The target is the phosphocarrier protein HPr from Streptomyces: MAETTVTIASPGGLRVRPASRIAQEAKGYVSDIRFLVDGKEASAKSLFSLQMLEMSHGKEIVIVANGHDEQTAVEAMARLVESVVV

The starting binder is a nanobody of 119 residues: QVQLVESGGGLVQAGGSLRLSCAASGSISSNNISGWYRQAPGKQRELVATILSSGKTTYADSVKGRFTISRDNAKNTVYLQMNSLKPEDTAVYYCRHLNFYDGSSVEYWGQGTQVTVSS

Predicted complex (target, then binder):
């Protein structure tokens, strides 16, 4: 199991378009990938579940992956979150 | 199979403390996310606290600084220390374990324990 923590830098947070990119990219990994934000948990592979998280500016996301590609998965998810600056 | 049994709930006055225990029967996987949820009458179940198998913890904003989640792996038990209790903490508290296996995960829930905080 791999884990990393990222802070949401985007002033608008991670809304539908960033959440859709996350879900699309997450589906490319074998690992089970989870986002934990502010006492809520979602599979990163489900756009619906990600939208139930309130991923606002300044909040921390704990990203967890478990599987043979777990380290690559958490790194890719962290980069995606960090890439959203608007 | 894993069975979860919560204990430690009860009636307490505002400002008081309780410690909840969640004992697991059977083996919990070495890779897991464990936690406590609560549900007040007429409300949706909400996450209160989580503890990852690494020891990392997360908390809902409403309980930060008052509640502490911990684990005793030798006893196969997860704890929730609840301090400075408020009437709004009144709920049924559920233990949850998400166990990761090779390429899959299995979710287990306890039966719940009632916590009532009187003013």
């Amino acid at each position: 199991m791999a884990e990393t923590t990222v802070t949401i830098a985007s002033p608008g947070g991670l809304r539908v378009r960033p959440a859709s990119r996350i879900a699309q990219e997450a589906k490319g990994y074998v690992s089970d990938i989870r986002f934990l934000v502010d006492g809520k948990e979602a599979s990163a592979k489900s756009l619906f579940s990600l939208q139930m998280l309130e991923m606002s500016h300044g909040k921390e996301i704990v990203i967890v992956a478990n599987g043979h590609d777990e380290q690559t998965a958490v790194e890719a998810m962290a980069r995606l979150v960090e890439s959203v600056v608007v | 199979q894993v069975q979860l049994v919560e204990s430690g709930g009860g009636l307490v006055q505002a400002g008081g403390s309780l410690r909840l225990s969640c004992a697991a029967s059977g083996s919990i996987s070495s890779n897991n996310i464990s936690g406590w949820y609560r549900q007040a009458p007429g409300k949706q179940r909400e996450l209160v606290a989580t503890i990852l198998s690494s020891g990392k913890t997360t908390y809902a904003d409403s309980v930060k600084g008052r509640f502490t989640i911990s684990r005793d792996n030798a006893k196969n038990t997860v704890y929730l220390q609840m301090n400075s209790l408020k009437p709004e903490d009144t709920a049924v508290y559920y233990c949850r374990h998400l166990n990761f296996y090779d390429g899959s995960s299995v979710e287990y829930w306890g039966q719940g324990t009632q916590v009532t905080v009187s003013s």

The site lies on HPr's strands and adjoining loops, where the nonpolar Leu36, Val62 and Val64 sit among the charged Glu3, Asp32, Arg34 and Glu41. All three of the nanobody's CDR loops reach it, as does some framework. Residues are numbered sequentially along each chain, without an antibody scheme. The structures and binding effects described here are computed predictions, not measurements. Each step edits the baseline, the best binder so far.

The first step changes Lys56 to Arg in CDR2, where the lysine rests against the target's Val62. The variant's predicted affinity is maintained. Arginine keeps that contact and adds a salt bridge to HPr's Glu3 and a hydrogen bond to its Thr5. These bonds may only repay the cost of shedding water, and lysine stays.

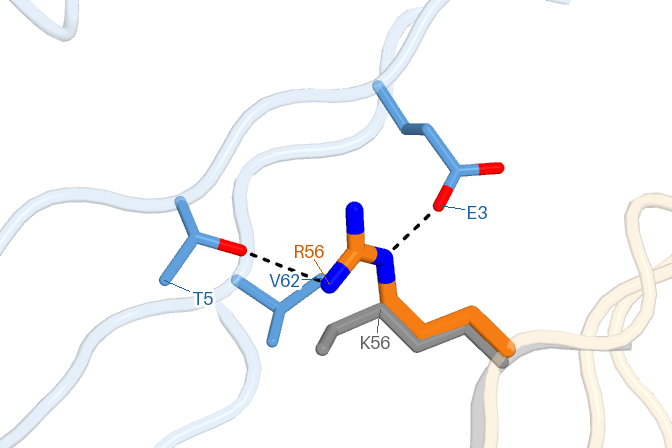
Lys56 to Arg near the target's Glu3, Thr5 and Val62, with the old side chain gray, the new one orange and target residues blue. Dashes in these pictures mark polar contacts in a single prediction; the text follows the consensus of the predictions, so the two can differ.

Next comes Asn32 to Ile in CDR1, at a residue that only grazes the target's Met1. The computed effect on binding is positive, and this variant becomes the baseline. Isoleucine is just as peripheral, but other binder residues shift: Ile33 replaces Thr50 against HPr's Leu36, Thr50 hydrogen-bonds to its Gly39 backbone, and Thr58 meets its Asp38. A repulsion between binder Asp61 and target Asp38 also disappears, so the benefit is probably indirect.

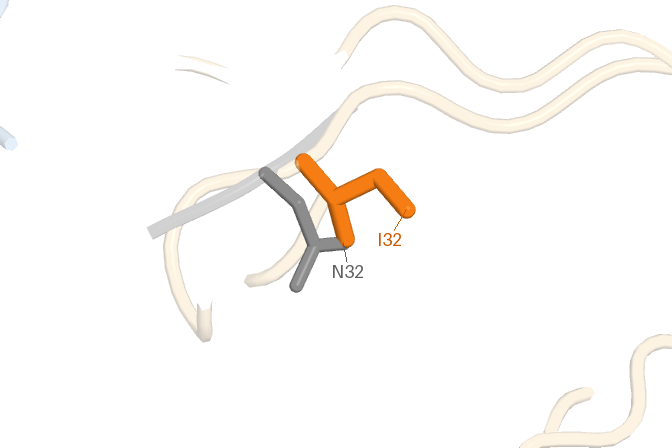
Asn32 to Ile, with no target residue close enough to show.

In CDR3, the edit Leu98 to Lys replaces a side chain lying against the target's Glu41. The modelled affinity is far lower than the baseline's. No reliable pose emerges, so contacts cannot explain the loss, though the positive charge of HPr's nearby Arg34 may play a part.

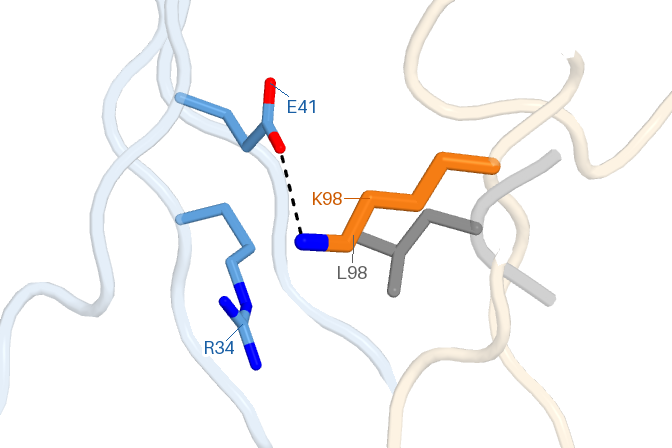
Leu98 to Lys beside the target's Arg34 and Glu41.

The following step combines Leu98 to Lys with Thr58 to Asn, in CDR2. The leucine touches target Glu41, and the threonine target Asp38 and Gly39. This variant is predicted to perform worse than the baseline. It docks differently, with Asn58 at HPr's Met1 and Asn66 and Lys98 at its Val62, suggesting that the pair suits the original arrangement poorly.

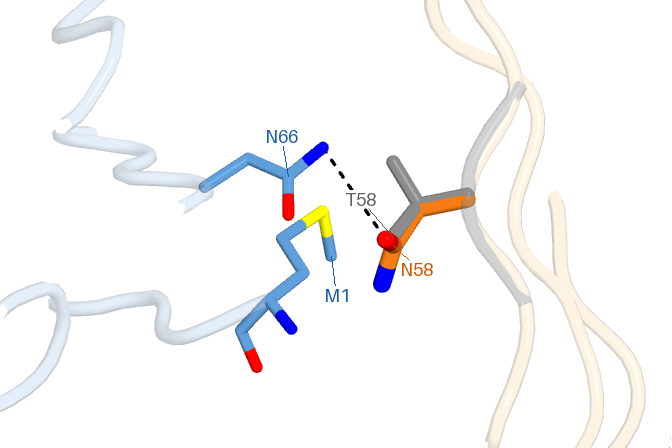
Thr58 to Asn near the target's Met1 and Asn66, with the old binder overlaid on the new pose.

Thr58 to Asn is then made alone, at the same contact with target Asp38 and Gly39. The predicted verdict is impaired binding. Asparagine merely skims HPr's Leu36 to Gly39, and the binder's Thr50 loses its hydrogen bond. Threonine's compact, branched shape probably fits this loop more closely.

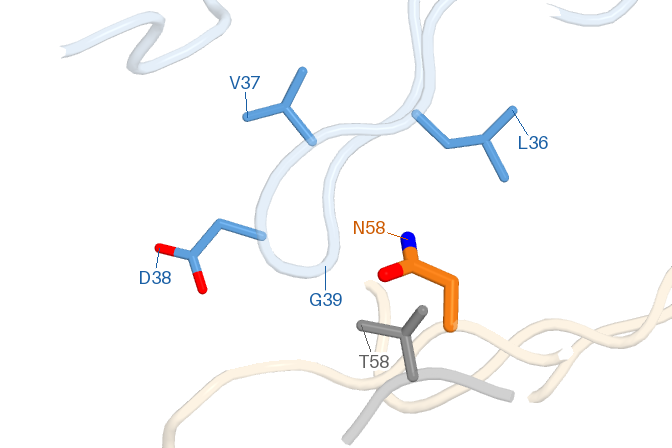
Thr58 to Asn alongside target residues Leu36 to Gly39.

Thr58 to Asn is now joined by Asn31 to Ser, at a CDR1 residue that touches target Met1 and hydrogen-bonds to target Asn66. Predicted affinity decreases. Ser31 finds no stable partner, Asn58 keeps only HPr's Asp38, and the binder's Thr50 and Tyr101 lose hydrogen bonds. Since Asn58 is unfavorable alone, the serine's share is unclear.

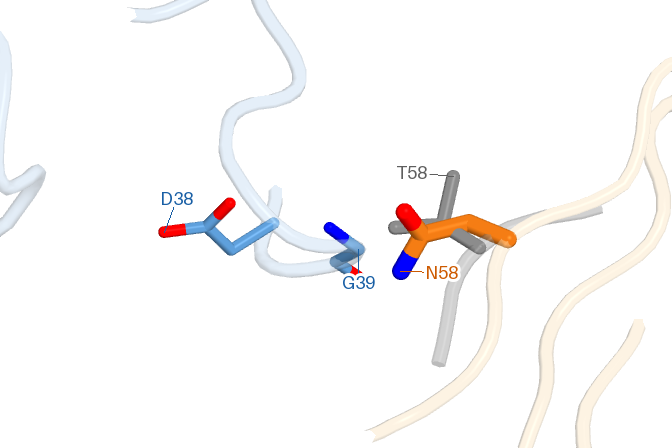
Thr58 to Asn beside the target's Asp38 and Gly39.

Asn31 to His places a ring at that same contact with target Met1 and Asn66. The modelled effect on binding is negative. Histidine still touches the methionine but forms no hydrogen bond, possibly adding bulk without compensation.

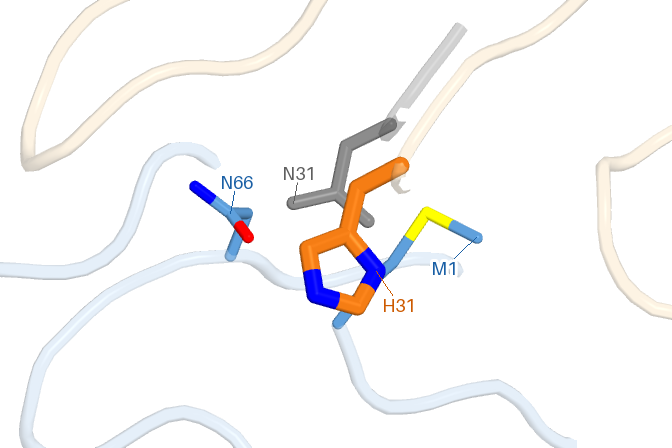
Asn31 to His near the target's Met1 and Asn66.

The next step makes Arg96 to Leu and Phe100 to Val, both in CDR3. The arginine forms a salt bridge with target Glu41, while the phenylalanine covers target Met1, Asp32, Arg34 and Asn66. The variant's affinity appears far lower than the baseline's in the prediction, which yields no dependable pose. Losing either the charge pair or the broad ring could be responsible.

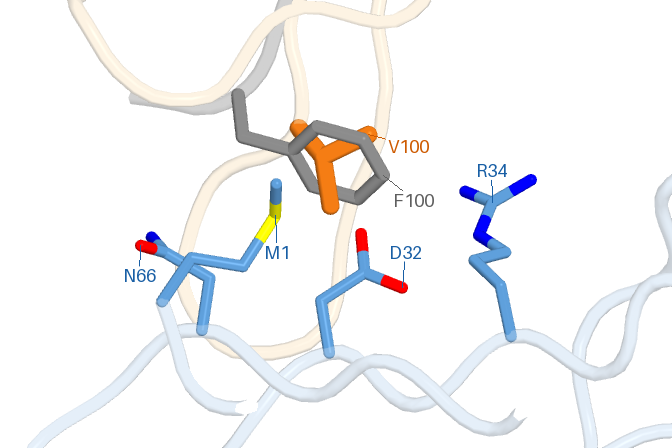
Phe100 to Val, overlaid on the earlier pose, with the target's Met1, Asp32, Arg34 and Asn66.

Thr58 to Val and Phe100 to Ile follow, altering the contacts with HPr's Asp38–Gly39 loop and with its patch around Asp32 and Asn66. The variant is expected to perform far worse than the baseline, and its position is uncertain. Valine lacks threonine's hydroxyl and isoleucine lacks a flat face, but their effects cannot be separated.

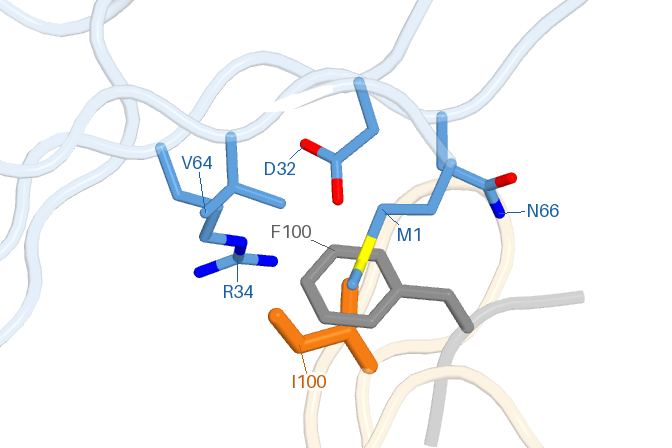
Phe100 to Ile among the target's Met1, Asp32, Arg34, Val64 and Asn66.

Lys56 to Gln removes the charge from the side chain resting on target Val62. The computed verdict is a large impairment. Glutamine hydrogen-bonds to HPr's Thr5 but leaves the valine, and the binder's Thr50 and Thr58 lose their hold on the Asp38–Gly39 loop. As arginine is tolerated, a long, positive side chain seems to matter near this acidic surface.

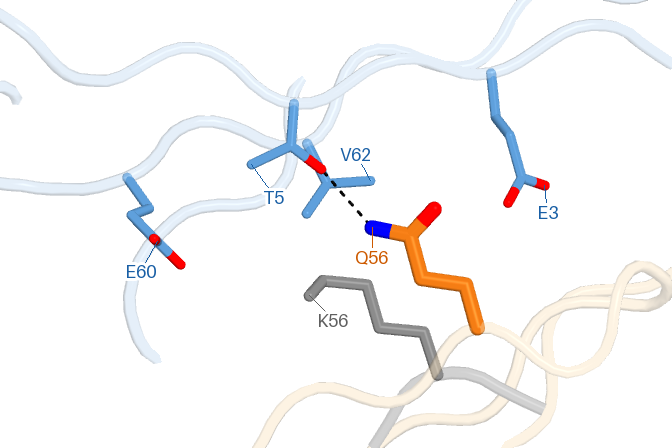
Lys56 to Gln near the target's Glu3, Thr5, Glu60 and Val62.

Another step pairs Asn31 to Leu with Tyr101 to Phe. Both old residues hydrogen-bond to target Asn66, the CDR3 tyrosine through its backbone. Predicted affinity falls steeply. Neither replacement keeps a lasting contact, and the binder's Thr50 and Thr58 release HPr's Asp38–Gly39 loop. Each edit removes a polar group, and either may unsettle the fit.

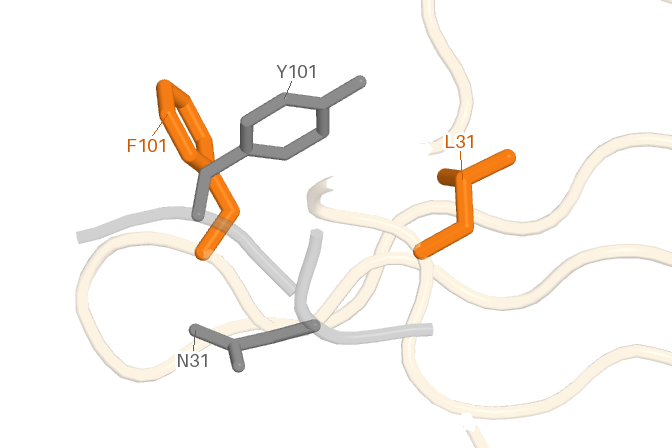
Asn31 to Leu and Tyr101 to Phe, with the old binder overlaid on the new pose and no target residue in range.

Ser105 to Thr adds a methyl group to a CDR3 residue that hydrogen-bonds to target Asp32 and Arg34. The predicted effect is negative. Threonine keeps the bond to the arginine and presses against it, but loses the aspartate, while binder Tyr101 loses its bond to target Asn66. The methyl may nudge the loop out of alignment.

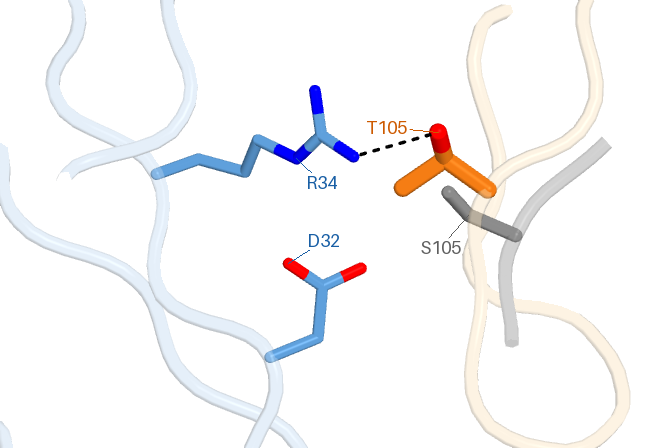
Ser105 to Thr beside the target's Asp32 and Arg34.

Arg96 to Pro replaces the salt-bridge partner of target Glu41. Computed affinity is far below the baseline's, with no credible pose. Both replacements tried here remove the positive charge, which suggests that the bridge matters, although proline may also distort the base of CDR3.

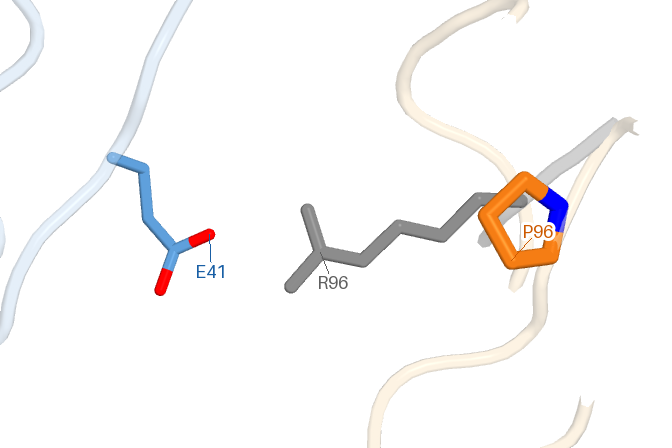
Arg96 to Pro, overlaid on the earlier pose, with the target's Glu41.

In CDR1, Ile32 to Asn restores the starting residue at a glancing contact with target Met1, and Ser34 to Glu alters one with no regular partner. The variant is predicted to perform worse than the baseline. Neither new side chain gains a contact. Binder Thr50 returns to target Leu36 and Thr58 leaves the Asp38–Gly39 loop, much as at the start, so the reversion could suffice to explain the loss.

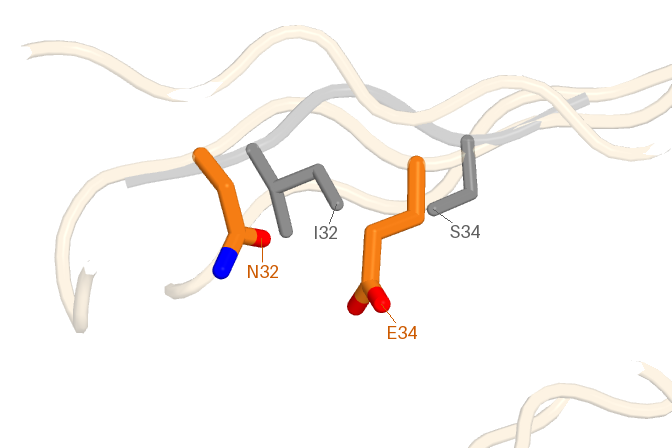
Ile32 to Asn and Ser34 to Glu, with no target residue close enough to show.

The next step combines Asn31 to Ser, at the contact with target Met1 and Asn66, and Leu98 to Lys, at the contact with target Glu41. The predicted verdict is a large improvement, and both edits enter the baseline. Ser31 makes no persistent contact, while Lys98 forms a salt bridge with HPr's Glu41 despite the nearby Arg34. The binder's Ile32 settles against target Met1, Ile33 against Glu41 and Phe100 against Val64. Lys98 alone is strongly unfavorable, so the edits appear to cooperate: perhaps the smaller serine permits a shift that lets lysine reach its partner.

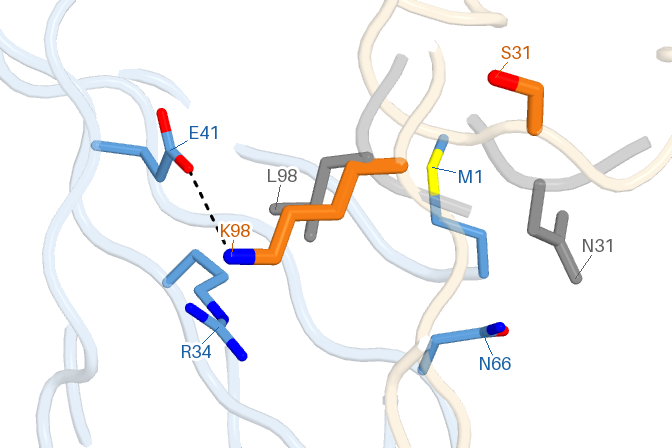
Leu98 to Lys and Asn31 to Ser, with the target's Met1, Arg34, Glu41 and Asn66.

Phe100 to Met replaces a ring that now covers target Asp32, Arg34, Val64 and Asn66, at a residue whose backbone hydrogen-bonds to that asparagine. Modelled affinity decreases sharply. Methionine loses the valine contact and the hydrogen bond, and the binder's Tyr101 leaves target Asn66. This single edit suggests that greasiness is insufficient and the rigid aromatic shape matters, consistent with the valine and isoleucine variants.

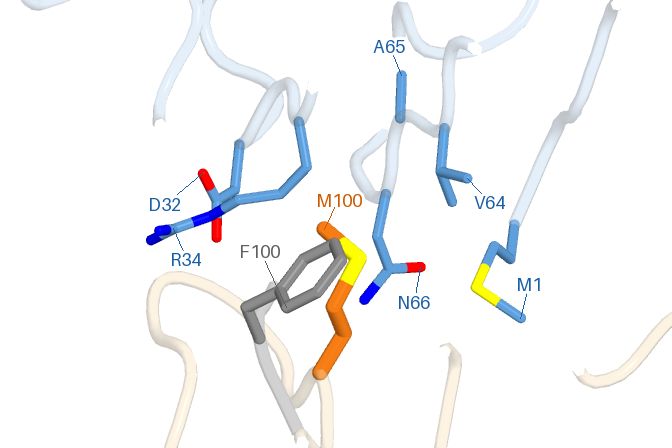
Phe100 to Met among the target's Asp32, Arg34, Val64 and Asn66.

Thr58 to Arg, at HPr's Asp38–Gly39 loop, is then paired with Asp102 to Leu in CDR3. The aspartate nestles against target Val30, Gly67 and His68, hydrogen-bonds to the histidine, and pairs its backbone with target Asp32 and Asn66. The computed effect is strongly negative. The binder docks differently, with Arg58 forming a salt bridge to HPr's Asp32 and Leu102 disengaged. The new bridge seemingly cannot replace the lost network, though either edit could cause the move.

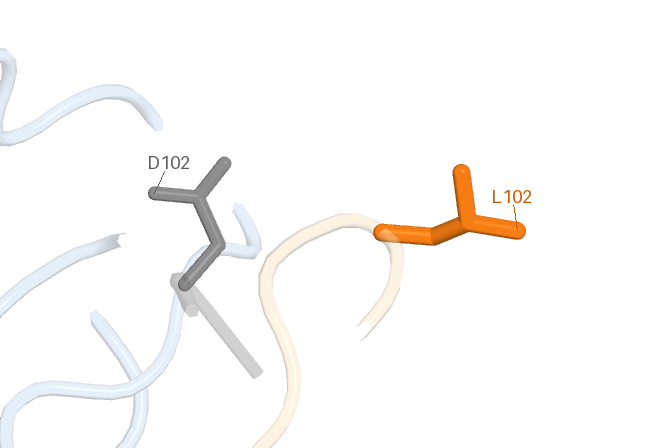
Asp102 to Leu, with the old binder overlaid on the new pose and no target residue in range.

Asp102 to Tyr alters that same network, together with Ser105 to Asp, at a residue now only brushing target Asp32 and Arg34. Predicted affinity is far lower than the baseline's, and no pose can be trusted. Tyrosine may be too bulky beside HPr's His68, or the new aspartate may repel its Asp32.

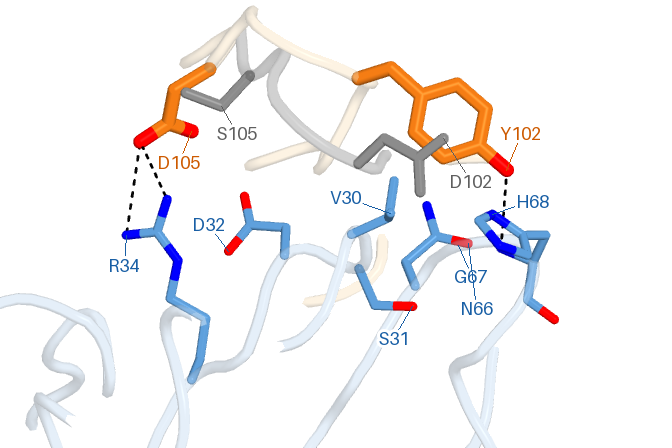
Asp102 to Tyr and Ser105 to Asp, with target residues including Val30, Asp32, Arg34 and His68.

The best design carries Asn31 to Ser, Asn32 to Ile and Leu98 to Lys. It has a confidently modelled interface and is predicted to bind far better than the starting nanobody.

Its sequence is: QVQLVESGGGLVQAGGSLRLSCAASGSISSSIISGWYRQAPGKQRELVATILSSGKTTYADSVKGRFTISRDNAKNTVYLQMNSLKPEDTAVYYCRHKNFYDGSSVEYWGQGTQVTVSS

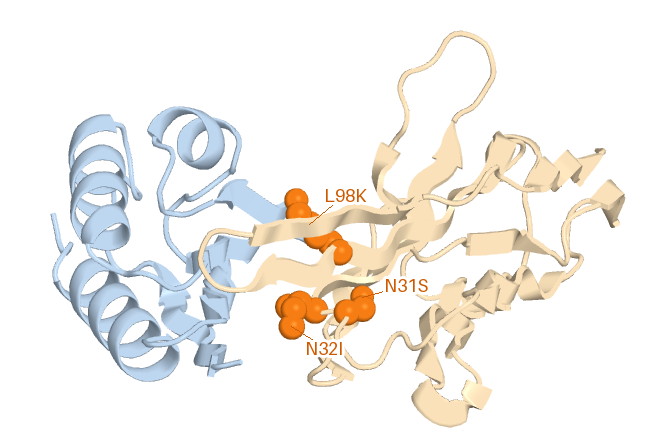
The final complex, with the target pale blue, the binder pale orange and the changed side chains as orange spheres.

For this target, the predictions favor an interface centered on CDR3. The binder's Arg96 and Lys98 supply positive charge to HPr's Glu41, with the lysine helping only in the presence of Ser31. Phe100 lays an aromatic ring over the target's Asp32, Arg34, Val64 and Asn66, while Tyr101 and the small, polar Asp102 engage its loop at Gly67 and His68. Elsewhere on the binder, the predictions favor isoleucine at 32, lysine or arginine at 56 against target Val62, and threonine at 58 against target Asp38 and Gly39. They argue against uncharged residues at 56 or 96, aliphatic ones at 100 and added bulk at 31 or 105. Large replacements at 102 also look risky, although they are only tried alongside other edits.